User: What is the target here, and what does the starting binder look like?
Target, the protein 7979_t:CDS:1 from Cetraspora pellucida: MTLNSQVISLRPFIQETLRRSRISWYTLQMALFYLLRIKHKIATLEVEITDNKSDPAACGRRMFLASLIIASKYLQERNYANSAWSKICGLSVTDINEIERRFLILIDYNLFIKDNIFNNWTNVLKSHICPFSGLE
Starting binder, a minibinder of 88 residues: QEEEEEELLAALSPEERAYFRELRRYLRRLRARRRRAAEEGEEEEEEEEEDEEDRAIDLFYDLFAHMFPKISKKPVKYNYNLFFKDFQ

Here is the predicted structure of the unmutated complex.
């Protein structure tokens, strides 16, 4: 039986989404920082999330996408409209609005990062990606 | 670099700091495994700039999966017609 909807693992979904969205490494690093900020919220919610499968926080795709969209909109002067994000990631515009709102609530709207703190964060990440710059 | 990390830690909340320390330990283990694999010839690092982008994607996924192990294991449903079509 062939269906139009398919199930793939999260990693190839992330690869394709990043390729199609053309998100910069800089924006991706901010998305990771936002995910760090909500980590404890997700940990405390995992019992509640297990009981509510419709919660976007229960879905790795939705959490990944929300982090990217919010980081992109916070950093960039020109941003994809949510209709463009819908085409990039395969969710309806309504779903995209919902995952954005859910993520903003999880992060308590704490989107600002001091420049020196963000630079320190990017240096930590660079040391694990570029082996020549992080030689001990 | 350790001074930069300590400045970052000081700016984080106590909860964020705990997870950053766990994340840092995880990243150090990944780096040690990669170094050991390179010494044994199991890993190749000769590809071009695309290797750095692939490494960034791999790092993102590894960190995401490490931070959210339960939700990262769930299958991803997608609309094939929206996701794999060319942009217009």
């Amino acid at each position: 039986m062939t269906l139009n909807s398919q199930v793939i693992s999260l990693r190839p979904f992330i690869q394709e989404t990043l390729r199609r969205s053309r998100i910069s490494w800089y924006t991706l690093q901010m998305a990771l920082f936002y995910l760090l900020r909500i980590k404890h919220k997700i940990a405390t919610l995992e019992v509640e999330i297990t009981d509510n499968k419709s919660d976007p926080a229960a879905c790795g795709r939705r959490m990944f996408l929300a982090s990217l969209i919010i980081a992109s909109k916070y950093l960039q002067e020109r941003n994809y409209a949510n209709s463009a994000w819908s085409k990039i990631c395969g969710l309806s515009v309504t779903d995209i609005n919902e995952i954005e709102r859910r993520f903003l609530i999880l992060i308590d709207y704490n989107l600002f990062i001091k420049d020196n703190i963000f630079n320190n964060w990017t240096n930590v990440l660079k040391s694990h990606i570029c082996p020549f710059s992080g030689l001990e | 670099q350790e001074e930069e990390e300590e400045e970052l830690l000081a700016a984080l909340s106590p909860e964020e700091r705990a997870y950053f320390r766990e994340l840092r330990r995880y990243l150090r283990r990944l780096r040690a495994r990669r170094r050991r694999a390179a010494e044994e010839g199991e890993e190749e690092e000769e590809e071009e700039e695309e290797d750095e982008e692939d490494r960034a994607i791999d790092l993102f996924y590894d960190l995401f999966a490490h931070m959210f192990p339960k939700i990262s294991k769930k299958p991803v449903k997608y609309n094939y017609n929206l996701f794999f079509k060319d942009f217009q």

Expert: The binder lays three helices and a short strand on the target. Helix 1 runs along the target's Asn116, Ile117, Asn120 and Trp121. Helix 2 crosses between the target's Trp121 and its Lys39 and His40, ending near His128. Helix 3 supplies the greasy center: binder Phe60 sits among the target's Ile14, Leu28, Leu32, Leu35 and Phe64, and binder Met67 rests near Leu35 and Lys39. The strand, around binder Val76 and Tyr78, pairs backbone to backbone with the target's Gln6 and Ile8. Every structure here, and every rise, fall or absence of change, is a computer estimate, not a laboratory measurement. Whether any of these designs really binds is unknown.

User: Start with Ala56Glu. Residue 56 is on helix 3, near the target's Trp25. What does a longer, acidic side chain do there?

Expert: With Ala56Glu, computed binding goes up, and the mutation is carried forward. Alanine touches Trp25 with a single methyl group. Glutamate stays against the same tryptophan, and its greater length probably lets it cover more of that large ring. Small shifts occur elsewhere: binder Met67 reaches Leu36, while binder Leu23 loses its contact with Trp121.

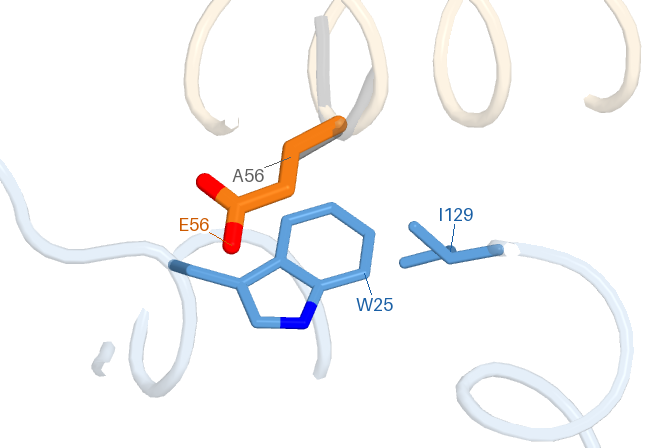
Close-up of Ala56Glu beside the target's Trp25 and Ile129, with the old side chain gray, the new one orange and the target's residues blue. Each close-up shows one of several predicted models, with close polar atoms joined by dashes; the text follows the consensus of the predictions, so the two can differ.

User: Now Tyr78Gln, in the strand. The tyrosine lies against the target's Ile8. Does the binder need that ring?

Expert: Tyr78Gln leaves computed binding about where it was, so the running best keeps tyrosine. The aromatic ring rests on Ile8; the glutamine gives that up and only grazes Ser5 and Gln6. A smaller, polar side chain is a poorer match for isoleucine, yet the prediction shows no real cost. The contacts don't say what makes up for the loss.

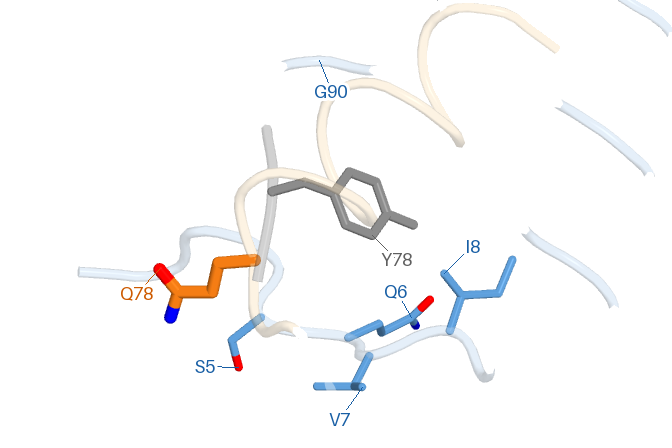
Close-up of Tyr78Gln with the target's Ser5, Gln6, Val7, Ile8 and Gly90.

User: What about Glu4Gly, at the start of helix 1? That glutamate lies on the target's Asn120 and hydrogen-bonds to Asn123, and glycine has no side chain at all.

Expert: Computed binding goes up with Glu4Gly, and glycine joins the running best. The side chain's contacts with Asn120 and Asn123 disappear, but the backbone of residue 4 still hydrogen-bonds to Asn120. The side chain therefore seems dispensable here. Why removing it should help, and not merely do no harm, is less clear. Backbone hydrogen bonds from binder Leu27 to His128 and from binder Lys77 to Arg61 appear in this variant, but they are far from the mutation.

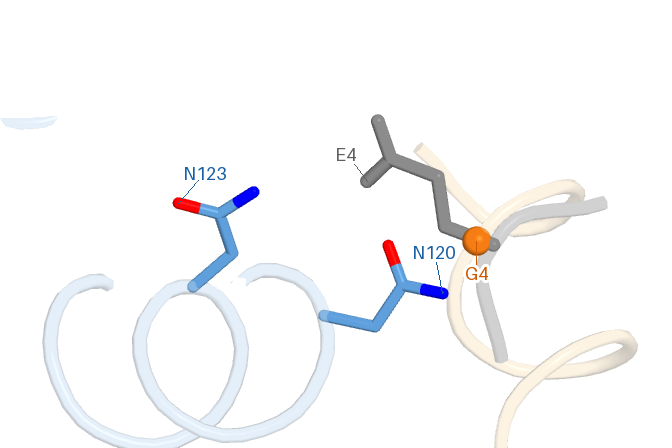
Close-up of Glu4Gly beside the target's Asn120 and Asn123.

User: Lys85Tyr is in the loop near the binder's C-terminal end, where the lysine makes no lasting contact with the target. Can an aromatic residue find something to hold?

Expert: Lys85Tyr brings no clear change in computed binding, and it isn't adopted. The tyrosine does find a partner, lying against the target's Lys87. Elsewhere the changes are mixed: binder Asp54 gains a hydrogen bond to Gln15, while the backbone bonds of Leu27 and Lys77 are lost. One new contact at the edge probably adds too little to outweigh such shifts.

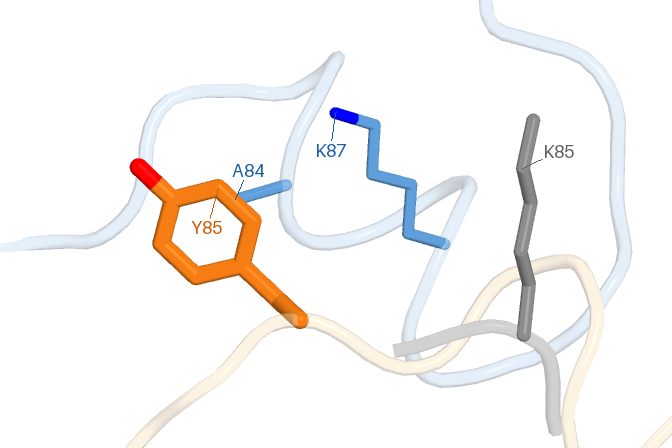
Close-up of Lys85Tyr near the target's Ala84 and Lys87, with the old binder laid onto the new pose.

User: Suppose Lys85Tyr comes together with Tyr19Glu. Residue 19 is on helix 2, where the tyrosine lies against the target's Lys39 and His40. What happens with the pair?

Expert: Computed binding goes up for Tyr19Glu plus Lys85Tyr, and both mutations are carried forward. Glu19 keeps the contact with Lys39 and His40 and adds a salt bridge to Lys39, a natural match of negative with positive. Tyr85 has no lasting contact with the target in this model. Since Lys85Tyr alone made no clear difference on the same background, Tyr19Glu is the likelier source of the gain, though it isn't tested by itself. Binder Glu16, also on helix 2, now forms a salt bridge with Arg37.

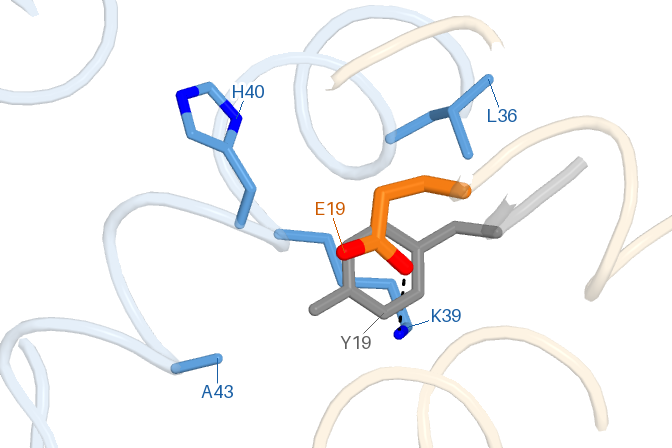
Close-up of Tyr19Glu beside the target's Leu36, Lys39, His40 and Ala43.

User: Then Leu82Lys, in the loop after the strand. The leucine only brushes the target's Asn4. Does a charged residue matter there?

Expert: Leu82Lys is neutral: computed binding stays roughly level, and leucine remains. The lysine has no lasting contact with the target, so little is exchanged at the site itself, which probably explains the flat result. Binder Ile71 does lose its contacts with Ala57, Ala58 and Gly60 in this model, with no visible penalty.

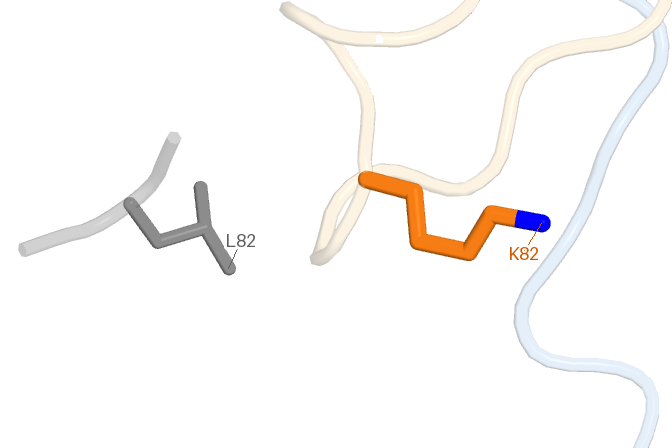
Close-up of Leu82Lys with the old binder laid onto the new pose, where no target residue is close enough to be drawn.

User: Consider Arg24Tyr with Asp54Ser. Arg24, on helix 2, lies against the target's Val124; Asp54, at the start of helix 3, sits lightly near Arg11 and Gln15. How does the double variant do?

Expert: Computed binding goes down with Arg24Tyr and Asp54Ser together, so neither is kept. Tyr24 still covers Val124, and Ser54 still grazes Arg11 but no longer Gln15. Around them, binder Phe20 comes away from Val124 and binder Leu59 from His128, while binder Arg55 gains a hydrogen bond to the backbone of Ile129. Losing those greasy and aromatic contacts may account for the drop. Which mutation is to blame can't be told from the pair.

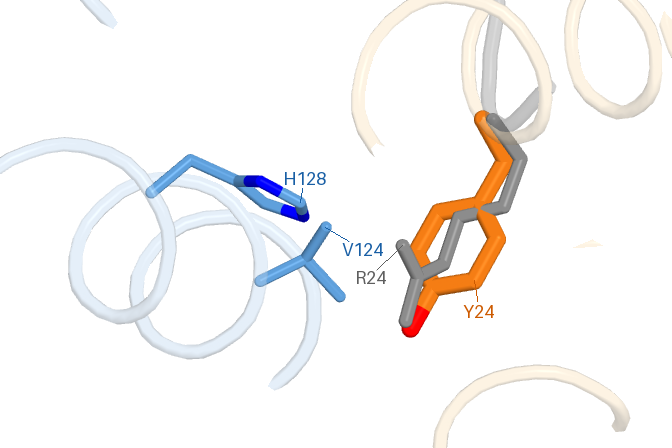
Close-up of Arg24Tyr beside the target's Val124 and His128.

User: Another pair is Arg55Asn with Met67Lys, both on helix 3. Arg55 just grazes the target's Ile129, while Met67 lies among Leu32, Leu35, Leu36 and Lys39. What does the prediction say?

Expert: Computed binding goes down sharply for Arg55Asn plus Met67Lys, and the running best stays as it is. Asn55 touches Ile129 as lightly as arginine did. At 67 the change is much greater: the lysine loses all three leucines and is left against Lys39, positive beside positive. That repulsion, with the loss of greasy contact, is the likely cause, although the mutations aren't separated. The whole binder also shifts on the target, and binder Arg34 loses its hydrogen bond to the backbone of His128.

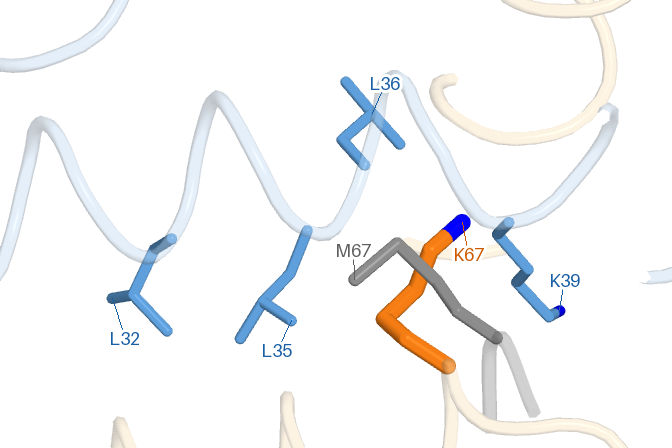
Close-up of Met67Lys among the target's Leu32, Leu35, Leu36 and Lys39.

User: Phe60Ile changes the residue at the center of helix 3, surrounded by the target's Ile14, Leu28, Leu32, Leu35 and Phe64. Isoleucine is greasy too. Is that enough?

Expert: No, computed binding goes down with Phe60Ile, and phenylalanine stays. Isoleucine still meets Ile14, Leu28 and Phe64, but it no longer reaches Leu32 or Leu35. The pocket probably calls for size as well as greasiness, and the smaller side chain leaves part of it unfilled. Nearby, binder Ile57 also loses Leu18.

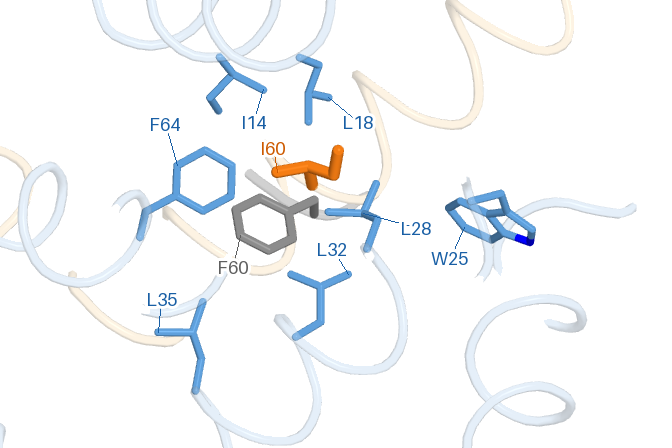
Close-up of Phe60Ile with the target's Ile14, Leu18, Trp25, Leu28, Leu32, Leu35 and Phe64.

User: Take His66Phe with Leu82Lys. His66 is on helix 3 but has no lasting contact with the target. Does a larger aromatic ring there change anything?

Expert: His66Phe with Leu82Lys gives no meaningful shift in computed binding, and neither mutation is adopted. Phe66 finds no lasting partner on the target, and neither does Lys82. A residue that doesn't meet the target has little direct way to help, which fits the result. Contacts elsewhere come and go, with binder Leu8 gaining Phe33 and binder Met67 losing Leu32.

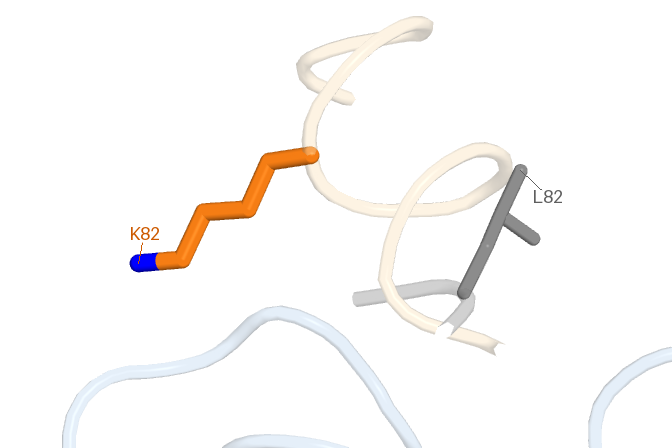
Close-up of Leu82Lys, here paired with His66Phe, with the old binder laid onto the new pose and no target residue close enough to be drawn.

User: What of Pro75Gln? The proline sits just before the strand, lightly touching the target's Val7, Ile8 and Ser9.

Expert: Pro75Gln leaves computed binding essentially the same, and proline is retained. Glutamine settles more firmly against Val7, but a polar side chain on a greasy valine is probably a weak gain. Meanwhile the backbone pairing between binder Ser72 and Ala58 is lost, as is binder Leu59's contact with His128.

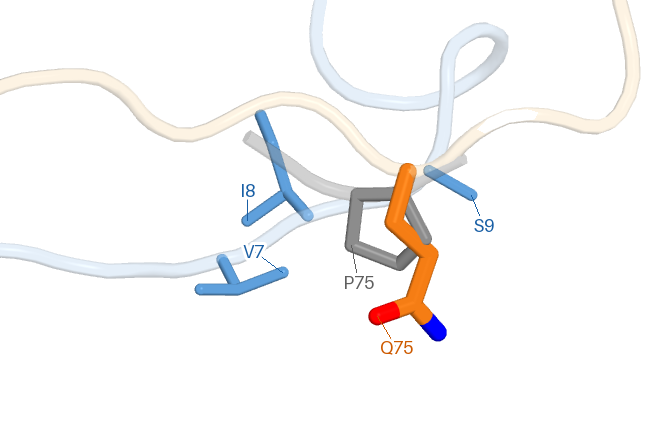
Close-up of Pro75Gln beside the target's Val7, Ile8 and Ser9.

User: Val76Trp puts a very large ring in the strand. The valine pairs through its backbone with the target's Ile8 and rests on Arg61. Does the extra surface pay?

Expert: Computed binding barely moves with Val76Trp, so valine stays. The backbone pairing with Ile8 survives, and the tryptophan spreads over Ile8, Ser9, Leu10, Phe13 and Arg61. That is far more contact than valine makes, yet no gain follows. The contacts alone don't explain why.

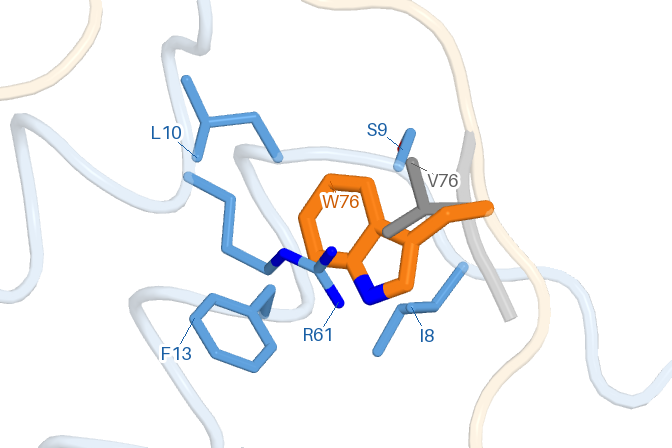
Close-up of Val76Trp with the target's Ile8, Ser9, Leu10, Phe13 and Arg61.

User: Consider Arg28Asp with Leu82Lys. Arg28 is on helix 2 with no lasting contact, though the target's His128 is not far away. Does reversing the charge help?

Expert: There is no clear change in computed binding for Arg28Asp plus Leu82Lys, and the running best is untouched. Asp28 merely grazes His128, and Lys82 again holds nothing. So slight a touch probably counts for little. The backbone of binder Tyr80 gains a hydrogen bond to Arg20, while binder Leu59 loses Leu125.

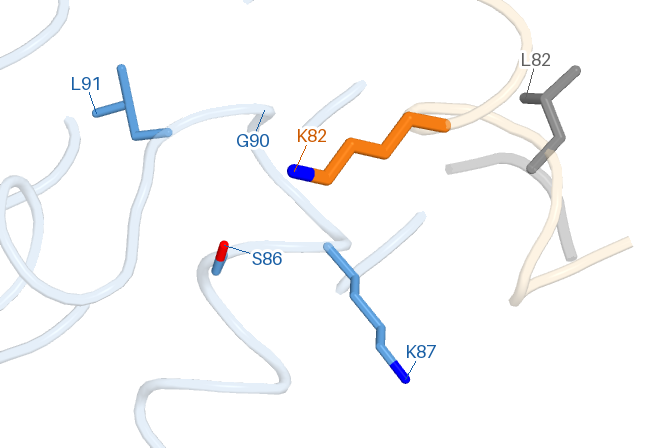
Close-up of Leu82Lys, here paired with Arg28Asp, near the target's Ser86, Lys87, Gly90 and Leu91, with the old binder laid onto the new pose.

User: And Asp62Glu with Leu82Lys? Asp62 is on helix 3, without a lasting contact, and glutamate keeps its charge.

Expert: Asp62Glu and Leu82Lys together are neutral in computed binding, and neither is carried forward. Glu62 is one carbon longer but still meets nothing lasting on the target, so a flat result is unsurprising. Binder Tyr78 gains a contact with Arg20, while binder Leu59 loses Leu125 and His128.

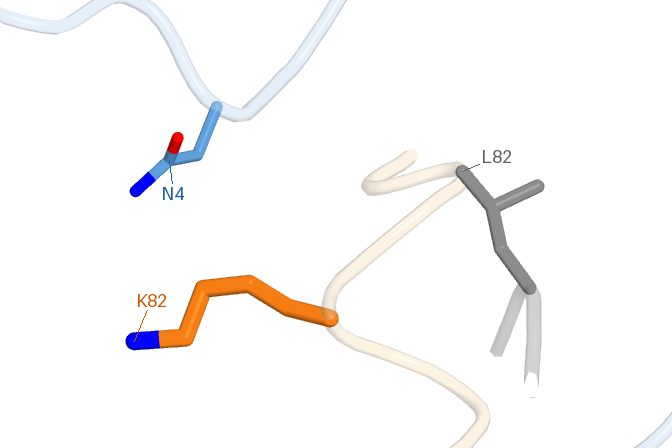
Close-up of Leu82Lys, here paired with Asp62Glu, near the target's Asn4, with the old binder laid onto the new pose.

User: Back in the strand, Val76Ile is a much gentler change than tryptophan. How does it fare?

Expert: Val76Ile holds computed binding about level, and valine remains in the running best. Isoleucine keeps the backbone pairing with Ile8 and the contact with Arg61, and it adds Phe13. The added bulk is small, and binder Leu59 loses His128 in the same model, so a modest gain may simply be offset.

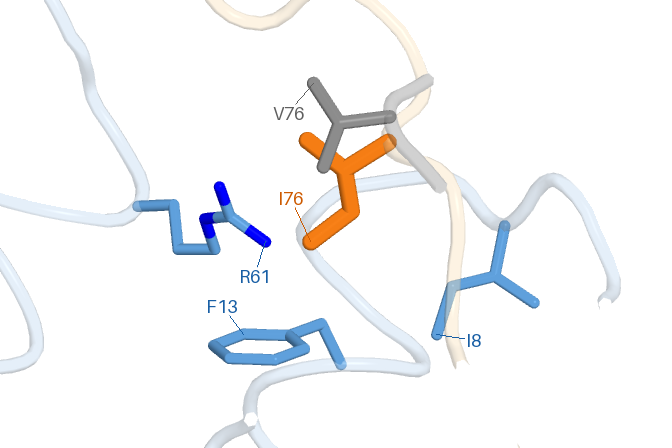
Close-up of Val76Ile beside the target's Ile8, Phe13 and Arg61.

User: What about Leu8Ile on helix 1, where the leucine lies against the target's Asn120 and Trp121?

Expert: Leu8Ile makes no clear difference to computed binding, and leucine is kept. Isoleucine has the same size and greasiness and rests on the same Asn120 and Trp121, which probably explains the result. Binder Glu5 gains Val124 as binder Phe20 loses it.

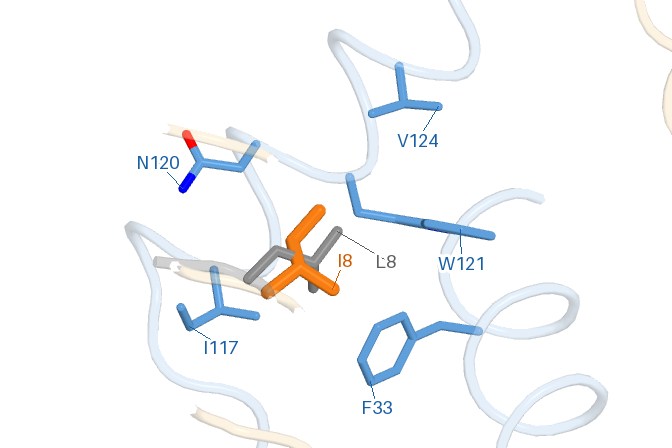
Close-up of Leu8Ile with the target's Phe33, Ile117, Asn120, Trp121 and Val124.

User: Which design stands as the overall best, and how does it compare with the start?

Expert: It is the one carrying Glu4Gly, Tyr19Glu, Ala56Glu and Lys85Tyr, and its computed binding is far above the starting design's.
Best design: QEEGEEELLAALSPEERAEFRELRRYLRRLRARRRRAAEEGEEEEEEEEEDEEDREIDLFYDLFAHMFPKISKKPVKYNYNLFFYDFQ

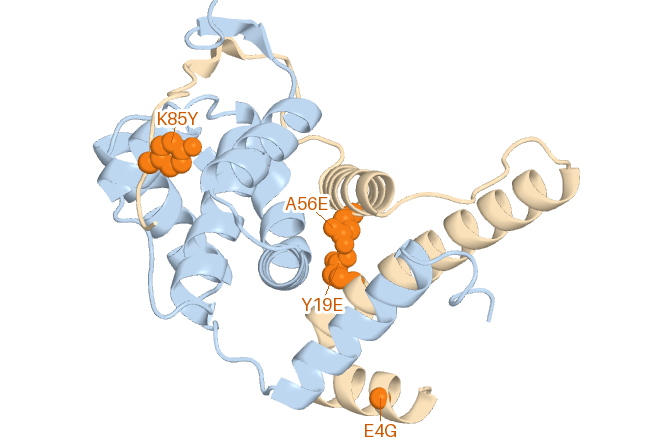
The whole final complex, with the target pale blue, the binder pale orange and the side chains that differ from the start shown as orange spheres.

User: So what does this target want from a binder?

Expert: The predictions favor a large, greasy helix 3 in the target's central groove. Position 60 wants a full-sized aromatic such as phenylalanine, since isoleucine falls short of Leu32 and Leu35. Position 67 suits an uncharged, greasy side chain like methionine; lysine there is best avoided, with the caution that it was only tried alongside Arg55Asn. Position 56 favors glutamate over alanine against Trp25.

On helix 2, the target's Arg37, Lys39 and His40 make a good setting for acidic residues. Glu19 probably earns its place through Lys39, though it arrived with Tyr85. Arg24 and Asp54 are safer left alone as a pair. On helix 1, position 4 needs only its backbone, and glycine is preferred to glutamate, while position 8 accepts leucine or isoleucine.

The strand's backbone pairing with Gln6 and Ile8 looks worth preserving, but its side chains are forgiving: position 76 takes valine, isoleucine or tryptophan, and 78 takes tyrosine or glutamine, with little change. Position 82 hardly matters. More contact isn't automatically better, as Trp76 shows; what the predictions reward is filling the greasy groove and placing negative charge beside the target's positive residues.